Researcher: The target is a bacterial 3D (Asp-Asp-Asp) domain-containing protein: MRHALLTLLLTLALPGLALASQPREMTVRASAYNSLPGQGMGNPSIGAWGDHLKPGMKAIAVSRDLLESGILNHRSVVRIEGLPGEYLVLDKMHRRWERKIDIYFGEDLEAAREWGNRRVVISWD

The starting binder is a nanobody: QLQLVESGGGLVQAGGSMRLSCAASRNIEVFLMGWHRQAPGKQRELVAKILFEITNYADSVKGRFTISRDNTKNTVYLQMNSLKVEDTAVYYCAAKSFSEDKDYWGQGTQVTVSS

The two are predicted to dock like this:
Amino acid sequence: MRHALLTLLLTLALPGLALASQPREMTVRASAYNSLPGQGMGNPSIGAWGDHLKPGMKAIAVSRDLLESGILNHRSVVRIEGLPGEYLVLDKMHRRWERKIDIYFGEDLEAAREWGNRRVVISWD
Amino acid sequence: QLQLVESGGGLVQAGGSMRLSCAASRNIEVFLMGWHRQAPGKQRELVAKILFEITNYADSVKGRFTISRDNTKNTVYLQMNSLKVEDTAVYYCAAKSFSEDKDYWGQGTQVTVSS
């Protein structure tokens, strides 16, 4: 009598990682803004937490509901439908705005104008 | 201003289910809506909150409780499943307006889970 068929189930222990970090998404209104040379105190722009905003940086301001609810935080990393790369939350919008972001376009007034104001999906981890 | 009125509380057996409702006196679409609870001898704690389509839950209720809203009825719900004796508390509906920088609270509804 014989032949216990050796089915060695390699139990690949999935380490307790892995599954869960699905990015969160929502649709927001997204406008654009610039820092103009020579405005203010000679520095083009300083964010609400003291970050220096320089042309070429991928940065956004966010509405207070998104910040105070804890959905987004200072330096949250956000991807924006229609734009390459990752954006940092470095500024706050005025309290009157709801469910909105404002995308920093540095000194590129034409790119900001072409972006305009549109609804986009944003995602973050 | 904004008035919030909770309903749906009462006595329920452990393992059972219950649904709380919070009726608001006006449109709540842009409010951060939440459910808090206060058990005897404890501080009030957040249970669940909802802003737009984004929800968050206390760890102690994840997978058992679901917050939802119906903006056409100005109503927020808390569906509570798999209830435990530890869920016994007064449950409060809360609303926050970020544009007004104001908080609003209901009077609370008692939930009692018996074993």
């Amino acid at each position: 009598m014989r032949h216990a068929l050796l089915t060695l189930l390699l139990t690949l222990a999935l380490p307790g990682l892995a599954l869960a970090s699905q990015p969160r998404e929502m649709t927001v209104r997204a406008s654009a803004y610039n820092s103009l040379p020579g405005q203010g105190m000679g520095n083009p722009s300083i964010g609400a937490w003291g970050d220096h905003l320089k042309p070429g940086m991928k940065a956004i301001a966010v509405s207070r509901d998104l910040l105070e609810s804890g959905i987004l935080n200072h330096r949250s990393v956000v991807r924006i439908e229609g734009l390459p790369g990752e954006y940092l939350v470095l500024d706050k919008m005025h309290r009157r705005w709801e469910r909105k972001i404002d995308i920093y376009f540095g000194e590129d007034l034409e790119a900001a104008r072409e972006w305009g104001n549109r609804r986009v999906v944003i995602s973050w981890d | 201003q904004l008035q919030l009125v909770e309903s749906g509380g009462g006595l329920v057996q452990a393992g059972g289910s219950m649904r709380l409702s919070c009726a608001a006196s006006r449109n709540i679409e842009v409010f951060l809506m939440g459910w808090h609870r206060q058990a005897p001898g404890k501080q009030r704690e957040l249970v669940a909150k909802i802003l737009f389509e984004i929800t968050n839950y206390a760890d102690s209720v994840k997978g058992r409780f679901t917050i939802s809203r119906d903006n056409t009825k100005n109503t927020v719900y808390l569906q509570m499943n798999s209830l435990k004796v530890e869920d016994t508390a007064v449950y409060y509906c809360a609303a926050k307006s970020f544009s007004e920088d104001k908080d609003y609270w209901g009077q609370g509804t008692q939930v009692t889970v018996s074993s």

Where do they meet?

Modeller: All structures and binding changes here are computed, not measured. Numbering runs sequentially along each chain, without an antibody scheme. The site includes a target helix bearing R64, D65, L66, E68 and S69, a hydrophobic patch of M26, I71 and W124, and a loop from R95 to R99. The binder's CDR2 lies across patch and helix, and CDR3 meets helix and loop.

Researcher: The first round is N56->Y/F98->R. Binder N56, in CDR2, grazes target R24. F98, in CDR3, rests on target D65, E68 and S69, and its backbone hydrogen-bonds to R95. How does the interaction change?

Modeller: It is predicted to be greatly diminished, with no reliable pose. Either replacement could be responsible, and the start remains the parent sequence.

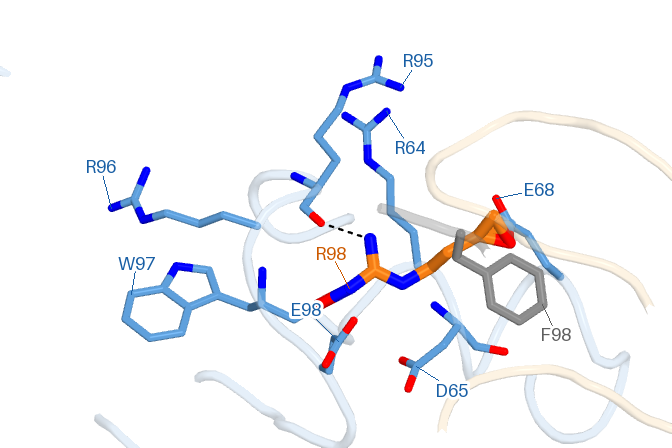
F98->R is shown near target D65, E68 and R95, with the old side chain gray, the new one orange and target residues blue. The close-ups each come from a single predicted structure, whose polar contacts are dashed; the text counts only contacts that most of the models share.

Researcher: In I54->Y/K96->E, CDR2's I54 touches target I71 and W124, while CDR3's K96 has no steady partner. What happens to engagement?

Modeller: Probably much weaker engagement, and no dependable pose emerges. Reversing a charge near an acidic helix may be costly, but this round cannot separate the replacements.

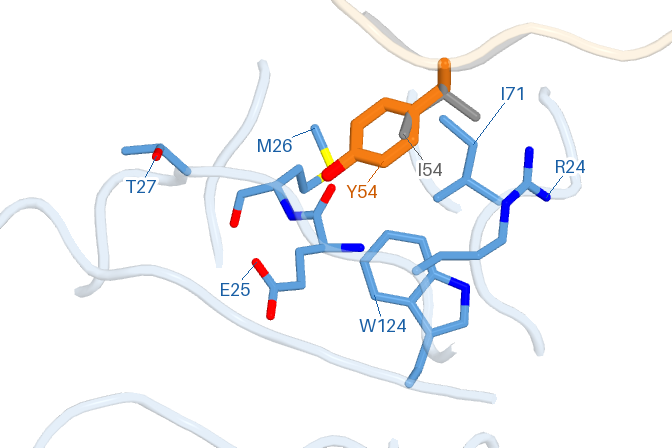
I54->Y is overlaid on the parent pose near target M26, I71 and W124.

Researcher: Binder L51, in CDR2, lies against target D65 and I71. Does L51->N make the binder stickier?

Modeller: No, it is predicted to be less sticky, and its placement is uncertain. The smaller, polar asparagine probably cannot reproduce leucine's packing.

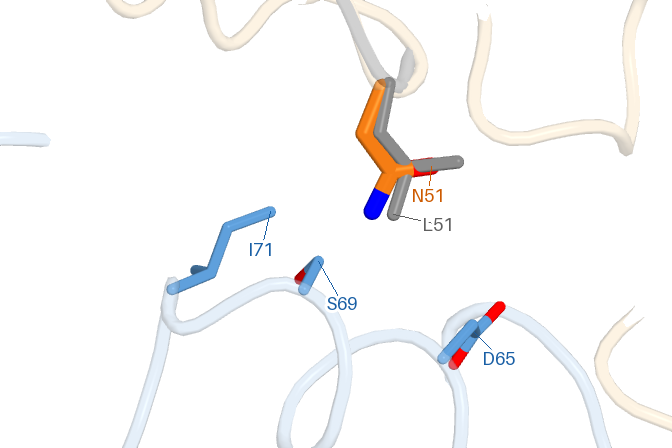
L51->N is overlaid on the parent pose near target D65, S69 and I71.

Researcher: CDR1's V30 touches target E98, and CDR2's F52 sits among target M26, D65, L66 and R99. Would V30->T/F52->Y give me a better binder?

Modeller: Yes, a better one by prediction, and it becomes the parent sequence. Both positions keep their contacts, and the tyrosine adds a hydrogen bond to target D65. That bond plausibly helps, though threonine may share the credit.

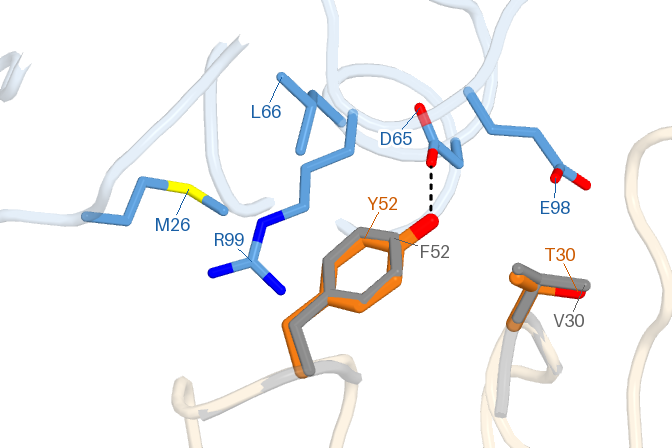
V30->T/F52->Y is shown with target M26, D65, L66, E98 and R99.

Researcher: What affinity change is expected from F98->I, which removes the binder's ring from target D65, E68 and S69?

Modeller: None to speak of is expected, so F98 stays. Isoleucine touches target R64, D65 and E68 without the backbone bond to R95, and CDR2 contacts rearrange. The new packing may offset the losses.

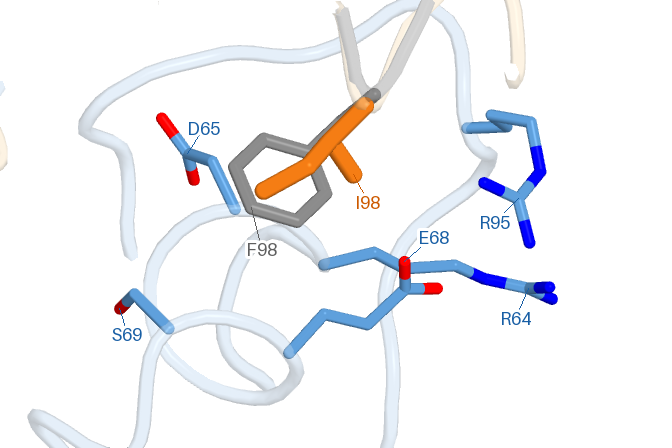
F98->I is shown with target R64, D65, E68 and S69.

Researcher: Binder T30 leans on target E98. Would I regret ordering T30->E?

Modeller: Not really; predicted binding is about the same, and T30 stays. The glutamate still touches target E98 despite their like charges, which suggests a tolerant position.

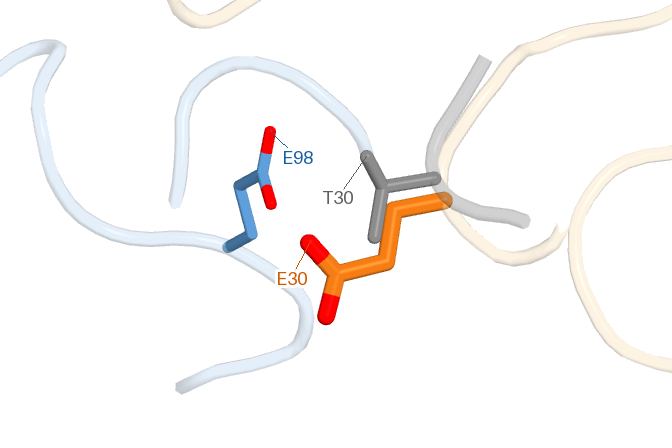
T30->E is shown beside target E98.

Researcher: Binder Y52 contacts target M26, L66 and R99 and hydrogen-bonds to D65. How does Y52->R alter the interaction?

Modeller: The modelled interaction is greatly diminished, with no trustworthy pose. A positive charge may sit badly beside target R99 and the hydrophobic M26 and L66.

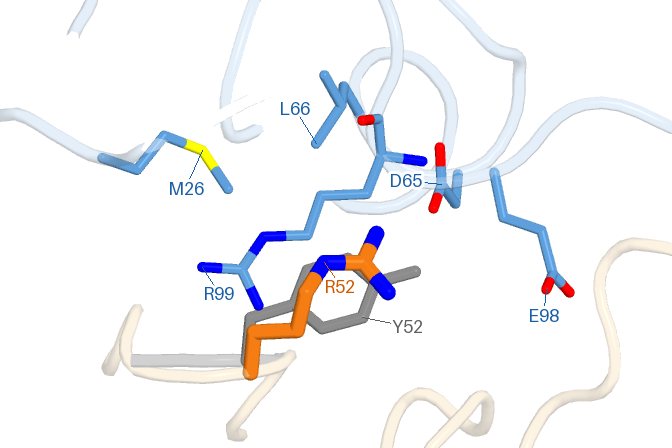
Y52->R is overlaid on the parent pose near target M26, L66 and R99.

Researcher: Y52->P takes away the same ring and its bond to target D65. What follows for engagement?

Modeller: Probably far weaker engagement, again without a settled pose. Proline restricts the backbone and lacks an amide hydrogen, so it may distort CDR2.

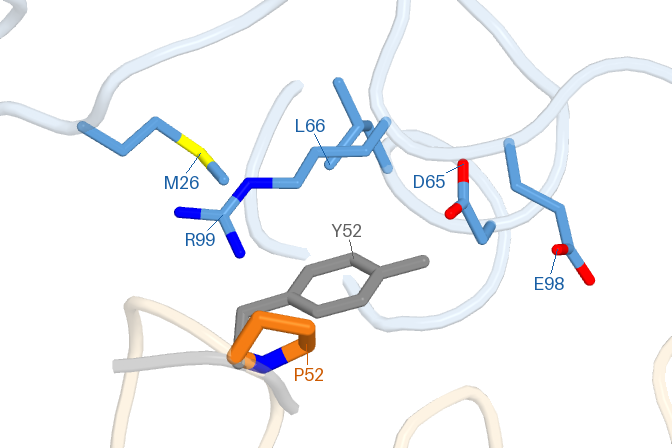
Y52->P is overlaid on the parent pose near target D65, L66 and R99.

Researcher: Does F98->R alone, replacing the ring on target D65, E68 and S69, make the binder stickier?

Modeller: No, it is computed to be less sticky. Arginine touches target R64, D65 and E68, bonds to the R95 backbone and forms a salt bridge with target E98. Those contacts don't explain the decline, though partly burying a flexible, charged side chain may cost more than they repay.

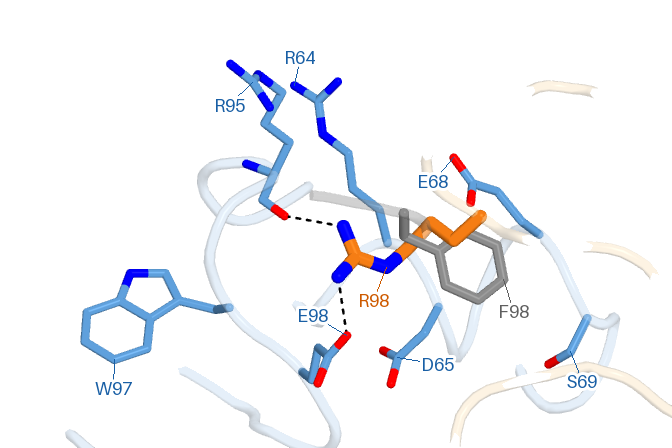
F98->R is shown with target R64, D65, E68, R95 and E98.

Researcher: Binder I54 rests on target I71 and W124. Would I54->F give me a better binder?

Modeller: Yes, a better binder is predicted, and F54 joins the parent sequence. The ring keeps both contacts and reaches target P23 and M26. Fuller coverage of this hydrophobic patch seems to outweigh the packing lost by binder L51 on target D65 and binder E53 on target M26.

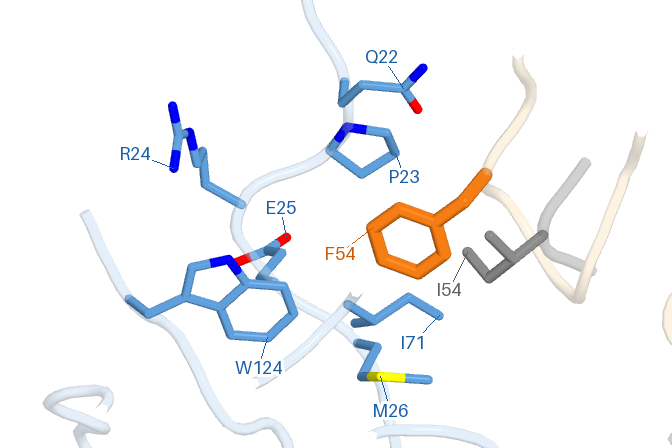
I54->F is shown with target P23, M26, I71 and W124.

Researcher: Binder Y52 now touches target D65, L66 and R99, still bonding to D65. What is the expected affinity change for Y52->A?

Modeller: Essentially none is expected, and Y52 stays. Alanine only brushes target M26 and R99, and the pose shifts. Binder T30 lets go of target E98, and binder E53 loses its salt bridge to R99. In exchange, CDR1's L32 meets target E68 and S69, and binder E29's backbone bonds to target R99. The ring appears dispensable here, so arginine and proline probably bring problems of their own.

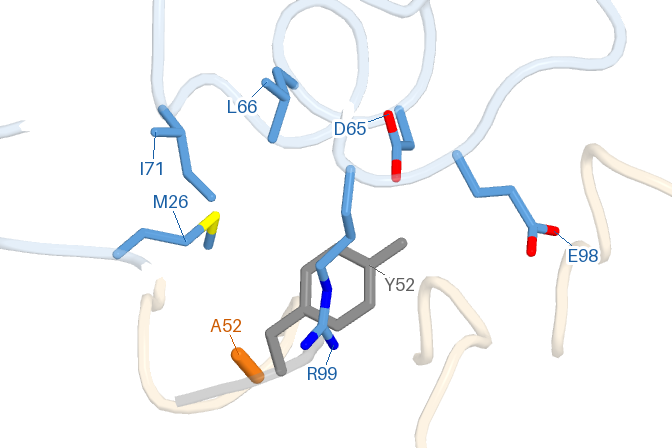
Y52->A is shown with target M26, D65, L66 and R99.

Researcher: Would I regret F98->L, given that the binder's phenylalanine covers target D65, E68 and S69 and bonds through its backbone to R95?

Modeller: Probably; predicted binding gets much worse. Leucine keeps target D65 and E68 but loses S69 and the R95 bond. Isoleucine loses those too without penalty, albeit in an earlier parent sequence and while reaching R64, so the contacts don't fully explain the gap.

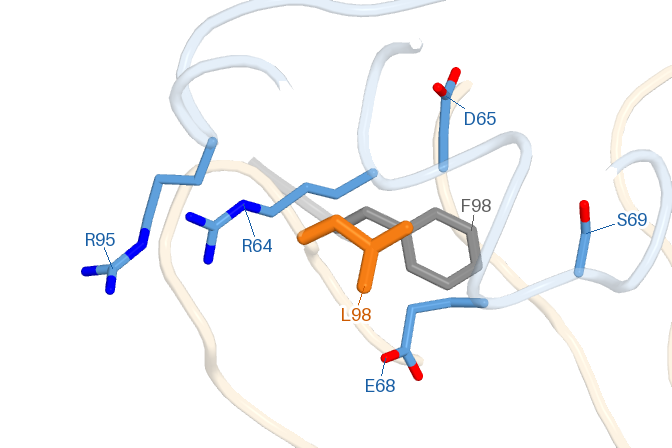
F98->L is shown with target D65, E68, S69 and R95.

Researcher: K96->S/F98->Y changes that same phenylalanine and binder K96, which just grazes target E68. What does it do to the interaction?

Modeller: The predicted interaction is diminished. The pose shifts, serine finds no steady partner, and tyrosine keeps the phenylalanine's contacts. Either the lost positive charge or the added hydroxyl could be the cause.

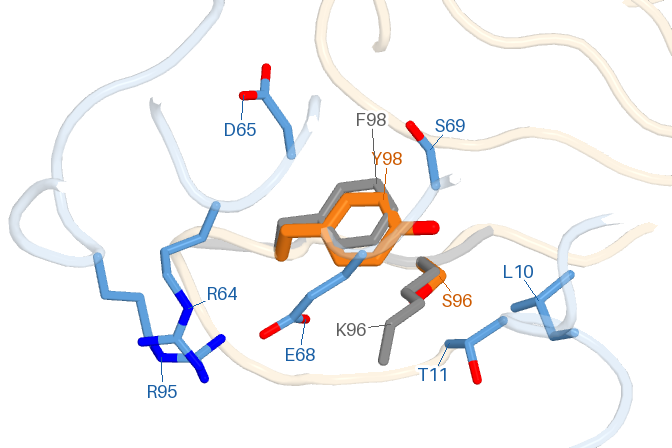
K96->S/F98->Y is shown near target D65, E68, S69 and R95, with the old binder overlaid on the new pose.

Researcher: Binder L51 now only skims target D65, S69 and I71. What would L51->H mean for engagement?

Modeller: Probably no change in engagement, so L51 stays. Histidine lies against target D65 and S69 and hydrogen-bonds to S69. Its greater bulk may explain why it is tolerated where asparagine is not.

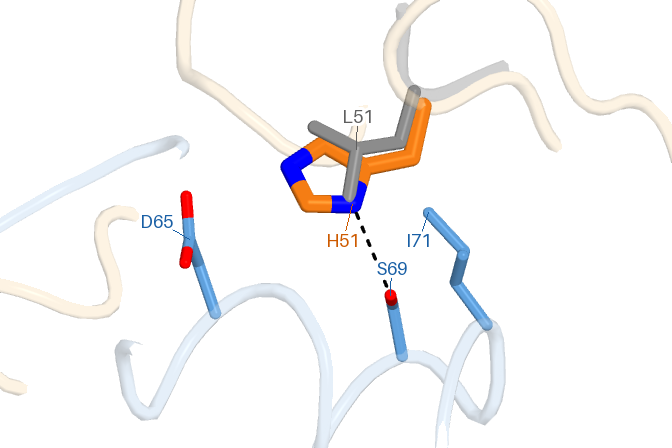
L51->H is shown with target D65, S69 and I71.

Researcher: Binder F54 covers target P23, M26, I71 and W124. Does F54->Y make it stickier?

Modeller: Yes, stickier in the prediction, and Y54 is carried forward. It keeps that packing and adds a hydrogen bond to the backbone of target E25, the likely benefit of the hydroxyl. Binder L32 and K49 gain contacts on the target helix, while binder T30 leaves target E98 and Y52 loses its bond to D65. This casts suspicion on K96->E in the second round, although that parent sequence differs.

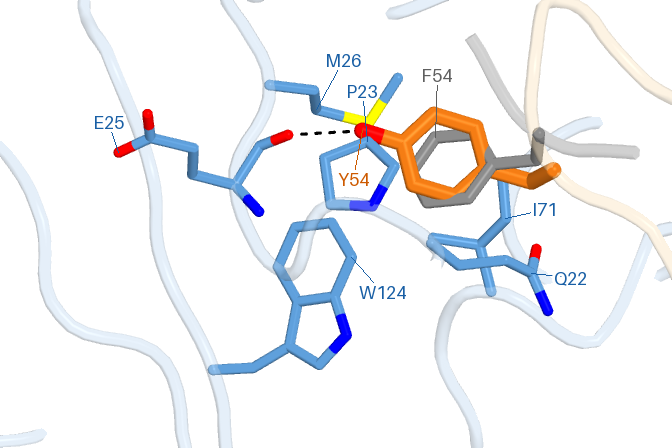
F54->Y is shown with target P23, E25, M26, I71 and W124.

Researcher: L51->H/Y54->N replaces that tyrosine on the patch, and the leucine now resting on target D65 and S69. Would I get a better binder?

Modeller: No, a far worse one is predicted. The pose shifts, and histidine again bonds to target S69. Asparagine bonds to target R24 but keeps only I71 of the ring's partners. Since L51->H alone is neutral in the earlier round, losing the ring is the likelier cause.

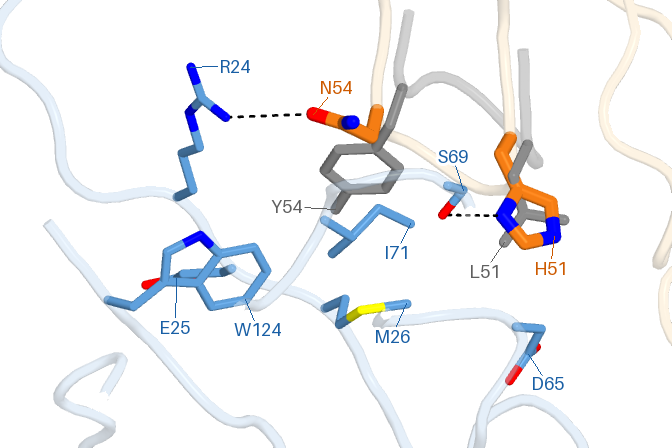
L51->H/Y54->N is shown with target R24, M26, S69, I71 and W124.

Researcher: Binder D101, in CDR3, forms a salt bridge with target R95. What affinity change is expected for D101->W?

Modeller: An increase is expected, and W101 is kept. Tryptophan lies against target R64 and R95, and binder F98 gains a backbone-to-backbone hydrogen bond with target R96. A broad aromatic face suits arginine's flat, charged group, and may be worth more than an exposed salt bridge.

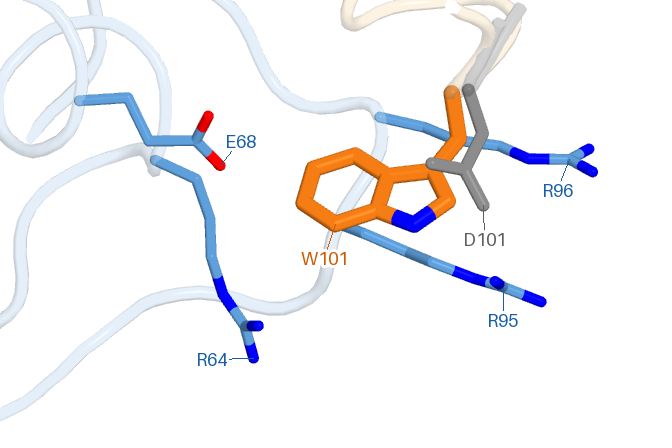
D101->W is shown with target R64, R95 and R96.

Researcher: Which design ranks highest overall?

Modeller: The one carrying V30->T/F52->Y/I54->Y/D101->W, with a confidently modelled interface and far better predicted binding than the start: QLQLVESGGGLVQAGGSMRLSCAASRNIETFLMGWHRQAPGKQRELVAKILYEYTNYADSVKGRFTISRDNTKNTVYLQMNSLKVEDTAVYYCAAKSFSEWKDYWGQGTQVTVSS

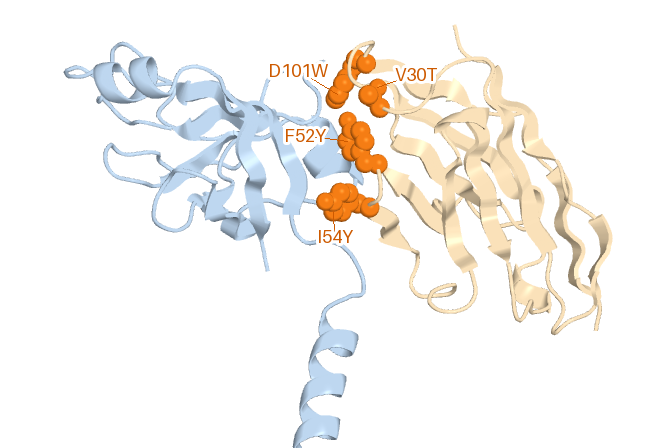
The whole final complex is shown with the target pale blue, the binder pale orange and side chains that differ from the start as orange spheres.

Researcher: So what does this target want from a binder?

Modeller: The predictions favor aromatic side chains at binder positions 54, 98 and 101. Tyrosine at 54 covers target P23, M26, I71 and W124 while bonding to the E25 backbone. Tryptophan at 101 lies against target R64 and R95. Phenylalanine at 98 spans the target's helix and loop, with isoleucine the only comparable alternative tried.

Other binder positions allow more choice: leucine or histidine at 51, tyrosine or alanine at 52, and threonine or glutamate at 30. Binder K96 looks worth keeping, since it ends in a salt bridge with target E68, though no round changes it alone.

The predictions argue against asparagine at 51, arginine or proline at 52, arginine or leucine at 98, and probably a small polar residue at 54. Even on this highly charged site, they favor well-fitted rings over added charges.